Designing a minibinder against a Pontibacter NuiA-like protein

The target is the sugar-non-specific nuclease inhibitor NuiA-like protein from Pontibacter.

Target sequence: MDKALLQQELEKAAEGLLFMSETDAPLQFYYHETATAEPVDEELIATLAGKTAGKEVVTEDLTHFFRNMTNPHPDAGEEMLANAGKFQKLVATLQEHLTEVTVYKIQEQATKVLILGKTASGAIAGYETLVVET

Starting binder sequence: SRAYEILKRLIREFKEYMIKIAEEGVDENALDKVDDKYNELADKFLEEAGLTPDDPLFKDFDKRMNNLRKKFKEAAGSPGPVEILKQMFYNQ

Computed backbone of the complex, before any changes:
Amino acid sequence: MDKALLQQELEKAAEGLLFMSETDAPLQFYYHETATAEPVDEELIATLAGKTAGKEVVTEDLTHFFRNMTNPHPDAGEEMLANAGKFQKLVATLQEHLTEVTVYKIQEQATKVLILGKTASGAIAGYETLVVET
Amino acid sequence: SRAYEILKRLIREFKEYMIKIAEEGVDENALDKVDDKYNELADKFLEEAGLTPDDPLFKDFDKRMNNLRKKFKEAAGSPGPVEILKQMFYNQ
Repeated sequence: MDKALLQQELEKAAEGLLFMSETDAPLQFYYHETATAEPVDEELIATLAGKTAGKEVVTEDLTHFFRNMTNPHPDAGEEMLANAGKFQKLVATLQEHLTEVTVYKIQEQATKVLILGKTASGAIAGYETLVVET
Repeated sequence: SRAYEILKRLIREFKEYMIKIAEEGVDENALDKVDDKYNELADKFLEEAGLTPDDPLFKDFDKRMNNLRKKFKEAAGSPGPVEILKQMFYNQ
């Protein structure tokens, strides 16, 4: 699958959705071309996030990261309940097109979050978003 | 920084206050009480941190507080506001 088609599928899945923390942030398409099919590790992710030496990168399981979006409390408001199905589809879309999808959280005052997996060609793709949690 | 620690403390106070209001029962005055508390804590942040309203850190505080106020308003329109607020604020 080429980049343009992947971008179209991931942007369609994220259309109109906001990741909800103490602030709301869109899920923006992210793509990084690699020269070879290199392993994705924390050092590469730190570099891609623009982290200076010593910044902490924490990982989280994909389904756990989205748990409150995909499975809101049954008494949630209509907007949250309506978006639950869309978030479930977004997670399924990531898993359909990418392998080894992992959430990388780069700890700053506002946490930069990279939701990344490998394409069939060995590139790195997914979403970037922002999380604020006090 | 010290100012950022004050920001975090006051945001936690606001979250706790909104839960308290929801636990007491969301009535026609609940939003006004939350608005009053917001103004109180904004003034407290400026005073304790020694900031003016145009400081970027105060603008960040104000944005985060307004997002929390929006989430309270959304939860207040729901059948179970207390559980929704706890999920939004603390299930991290």

Every structure and every effect on binding described here comes from computation, and none has been measured.

Problem 1. What does N67S/E83D, in helices 3 and 4, do to the starting binder?

Solution. Predicted affinity decreases. In the starting binder, N67 hydrogen-bonds to target T23 and E83 rests against target H73. Shorter side chains may fall short of these partners, but the variant cannot be placed reliably enough to tell. The starting design remains the current lead.

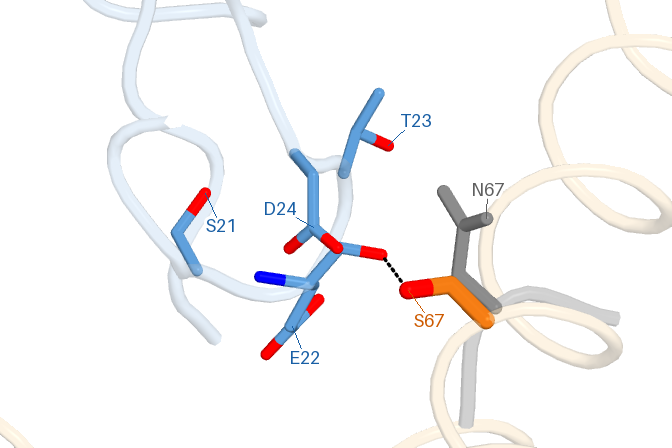
N67S near target S21, E22, T23 and D24, with the old side chain gray, the new one orange and target residues blue. Here and below, any dashes link polar atoms that lie close in one sampled model; some don't hold up in repeat predictions, and the text doesn't count them.

Problem 2. What follows from replacing two helix 3 lysines, K70N/K71E?

Solution. The modelled interface deteriorates sharply. Binder K70 only grazes target D24, whereas K71 forms a salt bridge with it and hydrogen-bonds to the backbone of target S21. No dependable complex emerges, though putting a carboxylate opposite an aspartate is a plausible cause.

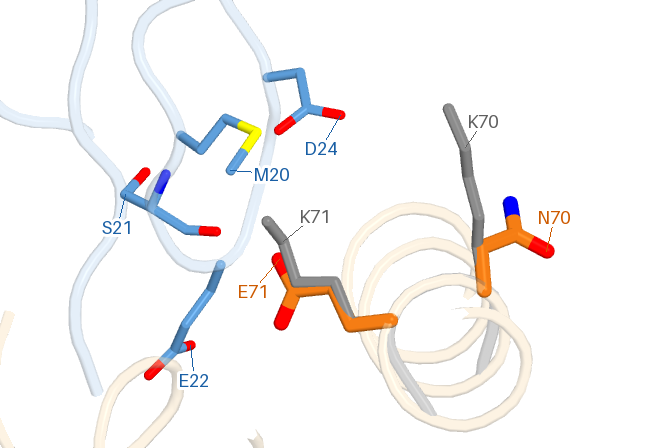
K70N/K71E overlaid on the earlier pose, with target M20, S21, E22 and D24.

Problem 3. How does I11M/S78Q, in helix 1 and a loop, fare?

Solution. It is predicted to weaken binding. Binder M11 lies against target T134 as isoleucine does, and position 78 stays marginal. Elsewhere, the binder's N67 loses target T23, and its P79 and I84 leave target D75. New packing by binder K71 and E83 apparently fails to compensate.

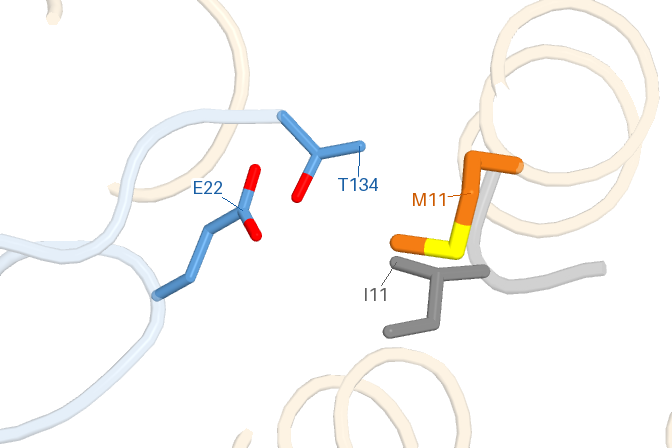
I11M beside target E22 and T134.

Problem 4. What about I11S/N67L?

Solution. Predicted affinity decreases. Binder S11 trades packing against target T134 for a hydrogen bond, while the nonpolar side chain of binder L67 cannot keep the bond to target T23. Either loss could outweigh the new polar contact.

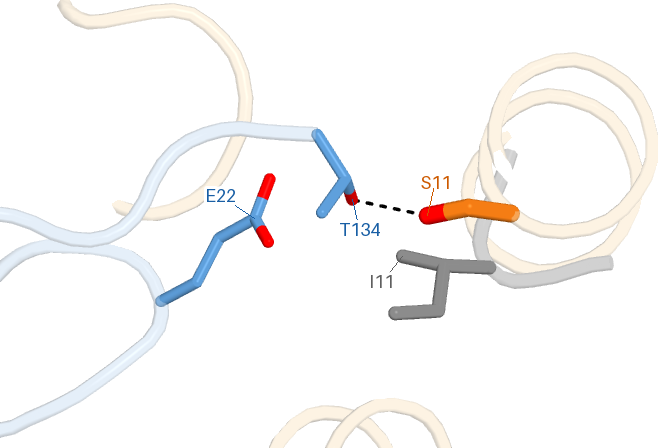
I11S with target E22 and T134.

Problem 5. Suppose two lysines become hydrophobic, K8W/K70I. What happens?

Solution. A large decrease in predicted affinity follows. In the current lead, K8 leans on target T134 and K70 skirts target D24. Tryptophan may be too bulky here, but the variant's position on the target is too uncertain to show it.

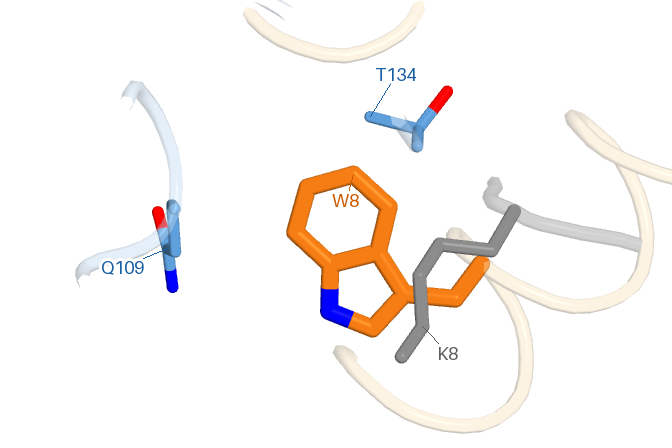
K8W near target Q109 and T134.

Problem 6. How does helix 3 take K63M/N67F?

Solution. The modelled interface deteriorates greatly, leaving no trustworthy binding arrangement. Binder K63 has no regular partner to lose, so suspicion falls on F67, whose large ring cannot reproduce asparagine's hydrogen bond to target T23. The pair does not separate the two effects.

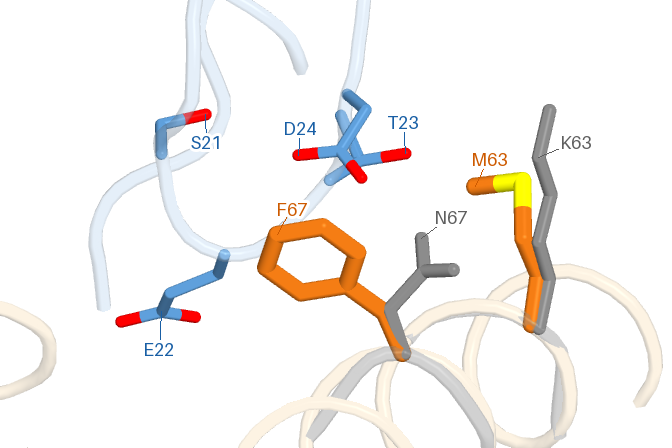
K63M/N67F overlaid on the earlier pose, with target S21, E22, T23 and D24.

Problem 7. What comes of changing isoleucines in helices 1 and 4, I11Q/I84V?

Solution. Binding is predicted to weaken greatly. Binder I11 ordinarily sits against target T134, and I84 against target D75 and A76. Making one polar and the other smaller may loosen both sites, although there is no reliable model to confirm this.

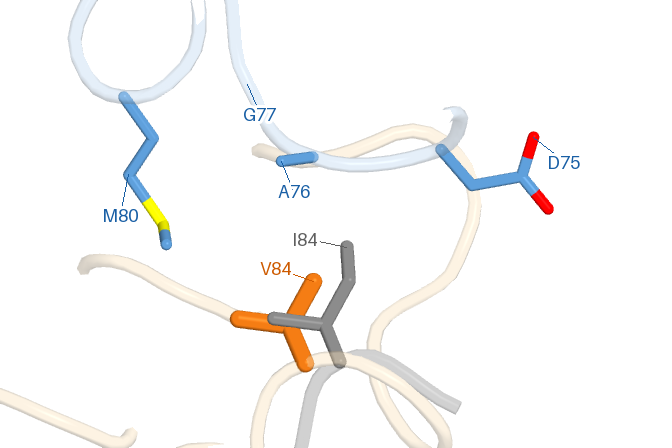
I84V near target D75, A76, G77 and M80.

Problem 8. What is the effect of V26I/L31E, in a loop and helix 2?

Solution. Predicted affinity is essentially unchanged. Neither binder position holds a lasting contact with the target before or after, which probably explains the indifference. The substitutions are not carried forward.

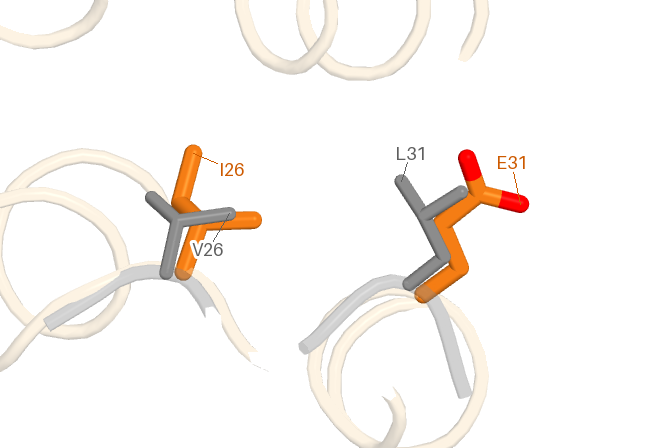
V26I/L31E, with no target residue close enough to draw.

Problem 9. What does M88L/N91Y do, in helix 4 and the loop beyond it?

Solution. The modelled interface improves, and this variant becomes the current lead. Binder M88 only brushes target M80, whereas L88 settles against target M20. Binder Y91 gives up asparagine's hydrogen bond to target N68 and keeps the backbone bond to target R67. It also packs against target F19, F65 and E133 and hydrogen-bonds to the F65 backbone. Both substitutions plausibly help by covering nonpolar surface. The bond from binder N67 to target T23 disappears, so it seems dispensable.

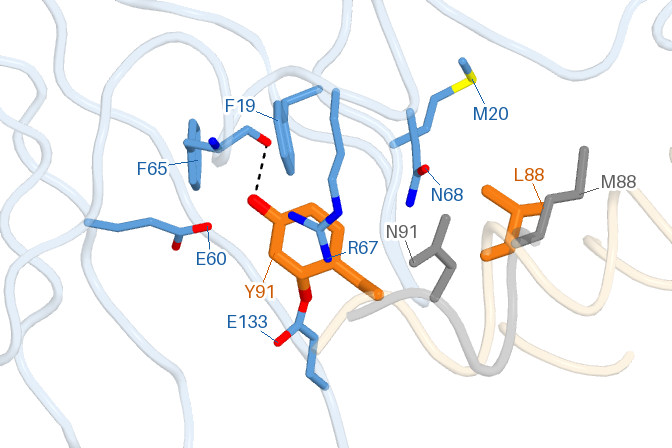
M88L/N91Y among target F19, M20, F65, R67, N68 and E133.

Problem 10. How does this lead respond to G80Q/I84V, in helix 4 and the loop before it?

Solution. Predicted affinity decreases steeply. Binder G80 makes a backbone-to-backbone hydrogen bond with target D75. Q80 bonds to D75 differently and touches target H73, while binder V84 meets target D75 and A76. Yet the binder shifts, and its L68 comes away from target E22. Glycine may allow a loop shape that matters more than the added contacts.

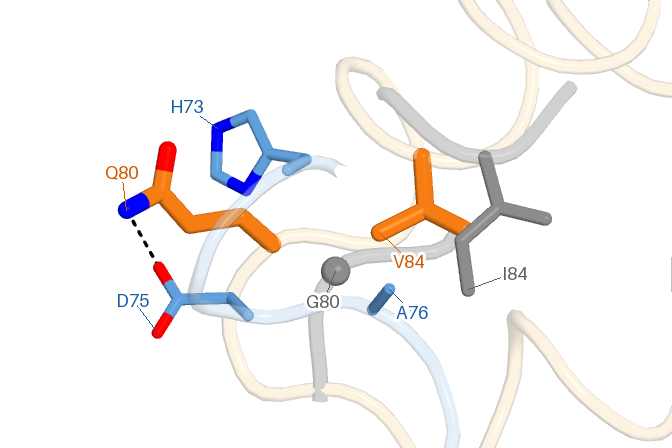
G80Q/I84V beside target H73, D75 and A76.

Problem 11. And V26I/I84T?

Solution. This pair is predicted to strengthen binding, and both substitutions join the current lead. Binder T84 exchanges packing against target A76 for a hydrogen bond to the backbone of target G77, and binder Q87 gains contact with target H73. Binder I26 remains off the interface and belongs to the neutral pair of step 8. Threonine is therefore the likelier contributor, offering this target loop a hydroxyl that the similarly sized valine lacks.

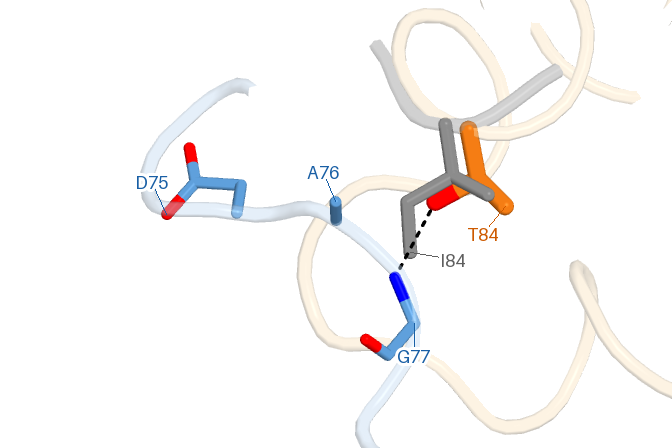
I84T beside target D75, A76 and G77.

Problem 12. What happens with K33E/Y91Q, in helix 2 and the tail?

Solution. The modelled interface deteriorates severely. Binder position 33 stays out of contact, and Q91 bonds to target N68 and touches target E133. Y91 shows no persistent contact in the current lead, unlike in step 9, so local contacts do not explain the result. The cost may lie with binder R64, which trades hydrogen bonds to target Q109 and T134 for a salt bridge with target E22.

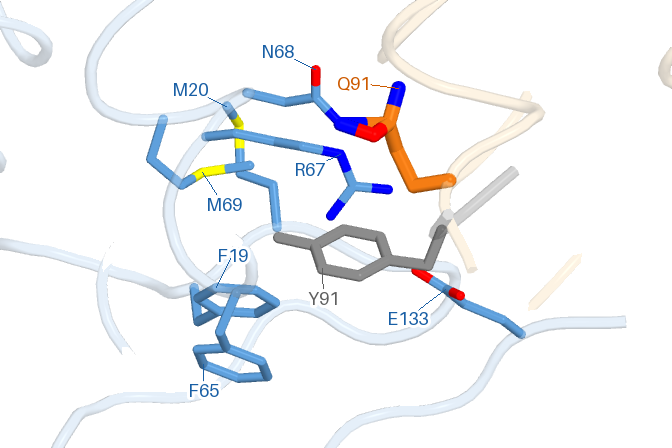
Y91Q among target F19, F65, R67, N68 and E133.

Problem 13. What if the helix 2 partner differs, as in Y38F/Y91Q?

Solution. Again, predicted affinity decreases greatly. Binder position 38 engages nothing on the target, and Q91 bonds through its backbone to target R67. Once more binder R64 leaves target Q109 for E22. Two similar results implicate the shared Y91Q, without testing it alone.

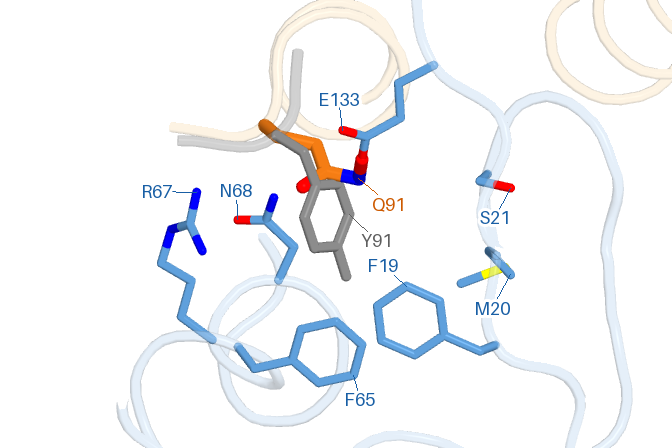
Y91Q near target F19, S21, F65, R67 and E133.

Problem 14. What does R64A/K71F do to helix 3's grip?

Solution. It is predicted to weaken binding drastically, and no credible complex results. Alanine cannot supply binder R64's hydrogen bonds to target Q109 and T134, nor can phenylalanine replace K71's links to target S21 and D24. Removing two positive charges beside an acidic loop probably adds to the cost.

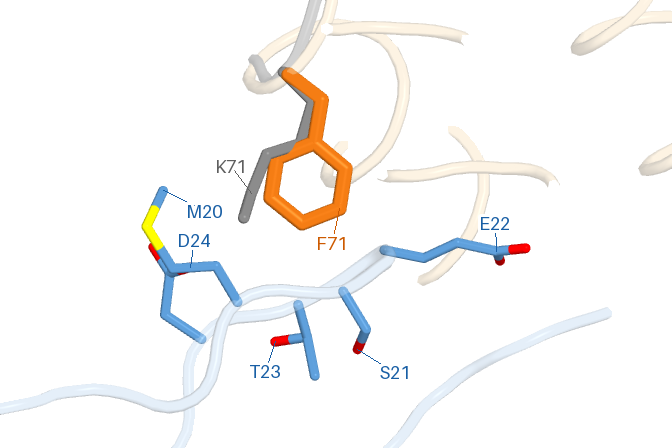
K71F overlaid on the earlier pose, with target M20 through D24.

Problem 15. How do two familiar substitutions behave together, I11M/L31E?

Solution. The modelled interface deteriorates. Binder M11 still touches target T134 and position 31 still has no partner, so the contacts offer no explanation. Steps 3 and 8 point toward methionine, perhaps because it is more flexible than the branched isoleucine.

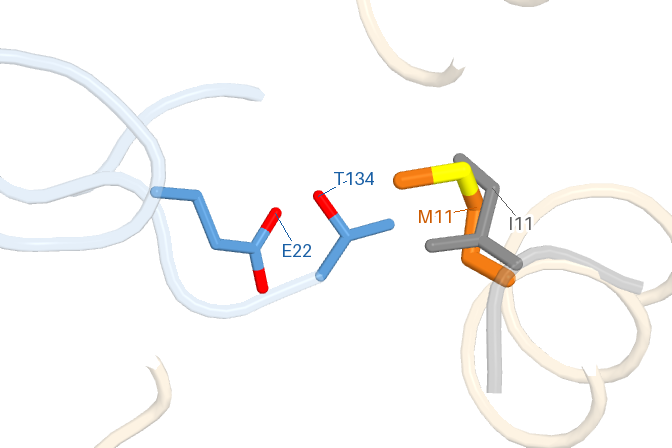
I11M near target E22 and T134.

Problem 16. Where does D60E/Y90R, in helix 3 and the tail, take the design?

Solution. Predicted affinity increases, and the current lead takes on both substitutions. Binder position 60 merely skims target Q109 either way. Binder Y90 hardly reaches the target, but R90 forms salt bridges with target E60 and E133, lies against target F19 and hydrogen-bonds to the backbone of target F65. A long side chain with a charged tip seems to suit this mixed aromatic and acidic patch, despite the like charge of target R67 nearby. Binder R12 also gains contact with target T134.

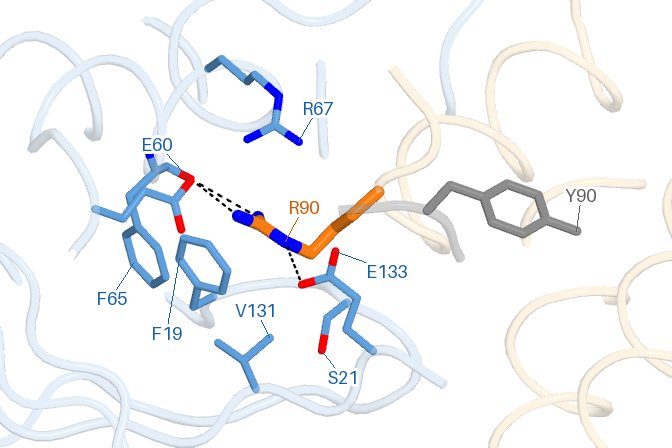
Y90R among target F19, E60, F65, R67 and E133.

Problem 17. What results from R12K/E83P, in helices 1 and 4?

Solution. Binding is predicted to weaken sharply. Binder K12 retains little of arginine's contact with target T134. Binder P83 still meets target H73, but Q87, a turn along the same helix, loses a hydrogen bond to target N68. Proline, which lacks a backbone amide hydrogen, may disturb that helix.

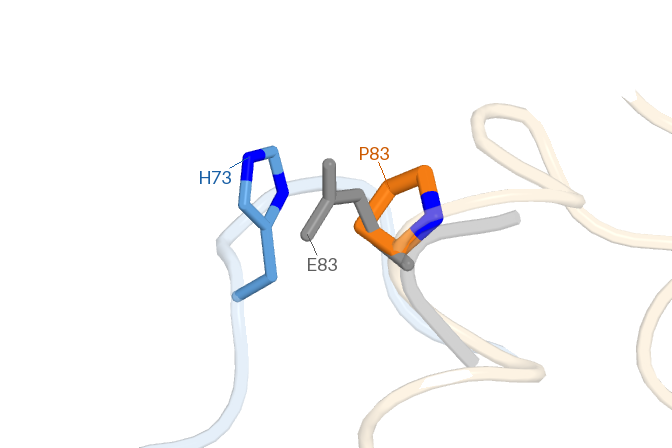
E83P beside target H73.

Problem 18. How does N67Y/L88Q compare with the current lead?

Solution. Its predicted affinity decreases. Binder Y67 spreads over target E22, T23 and D24 and bonds to S21 and D24, where asparagine now makes only glancing contact. However, binder K71 loses its own bond to target S21, suggesting competition. Binder Q88 also bonds to S21, but surrenders leucine's packing against target M20 and its backbone bond to target E22. New hydrogen bonds need not repay what they displace.

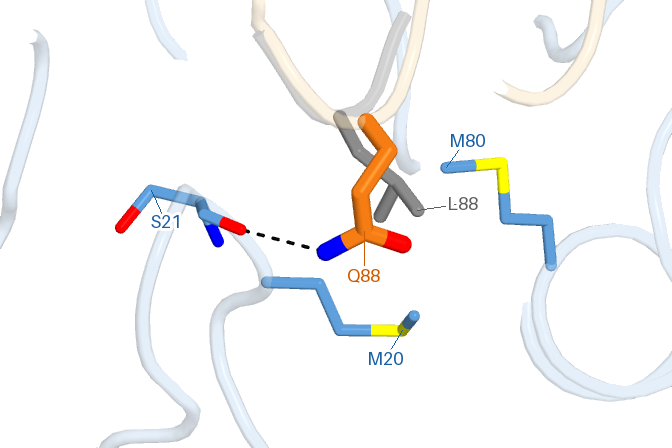
L88Q with target M20, S21 and M80.

Problem 19. What should we expect from K8R/E74P, in helices 1 and 3?

Solution. The modelled interface deteriorates heavily, and the variant finds no convincing placement. Binder K8 touches target T134 in the current lead, and arginine preserves its charge. Replacing binder E74 removes a negative charge near target E79, but proline may distort helix 3 enough to overwhelm any relief.

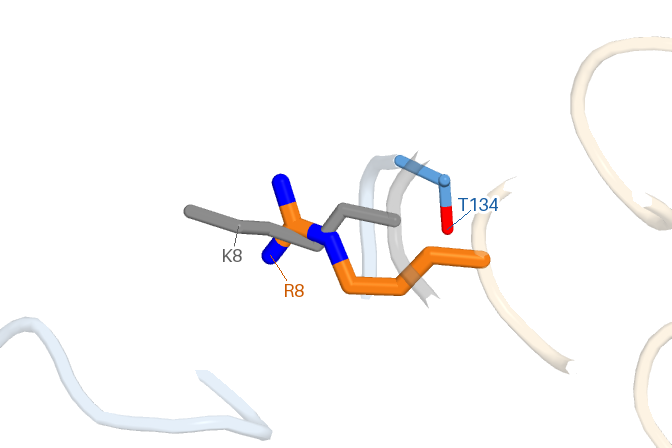
K8R beside target T134.

The best design overall is the lead from step 16. It carries V26I/D60E/I84T/M88L/Y90R/N91Y, has a confidently modelled interface, and is predicted to bind far better than the start.

Final binder sequence: SRAYEILKRLIREFKEYMIKIAEEGIDENALDKVDDKYNELADKFLEEAGLTPDDPLFKEFDKRMNNLRKKFKEAAGSPGPVETLKQLFRYQ

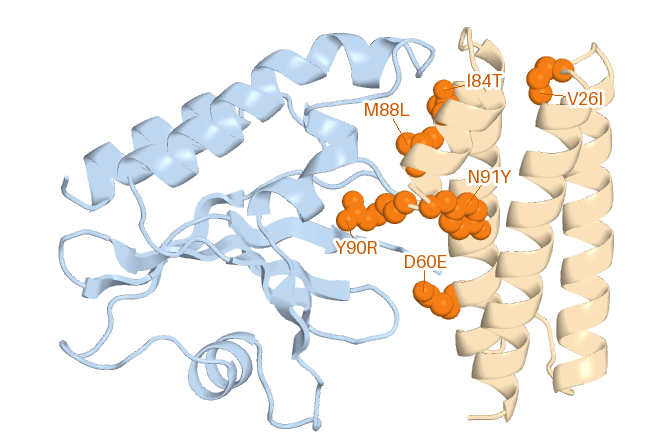
The whole final complex, with the target pale blue, the binder pale orange and side chains that differ from the start as orange spheres.

What, then, does this target want? Every predicted gain includes a substitution in the binder's helix 4 or tail, although the paired steps leave individual credit uncertain. The predictions favor a small hydroxyl side chain at binder position 84 for the backbone of target G77, leucine at 88 against target M20 and M80, and arginine at 90 between target E60 and E133. They also favor tyrosine over glutamine at 91, although it holds no stable contact in the final model. Binder G80 pairs with the backbone of target D75, and Q87 supplies hydrogen bonds to target N68 and H73.

Along helices 1 and 3, the predictions favor keeping positive side chains: binder K15 for target E22, K71 for target S21 and D24, and R64 for target T134. Beside them, binder I11 and L68 provide aliphatic packing against target T134 and E22, respectively.

The modelled results argue against removing the charge at binder position 71, replacing I11 or N67, putting valine at 84, or introducing proline at 74 or 83. They also caution against adding contacts at the expense of existing backbone-to-backbone hydrogen bonds.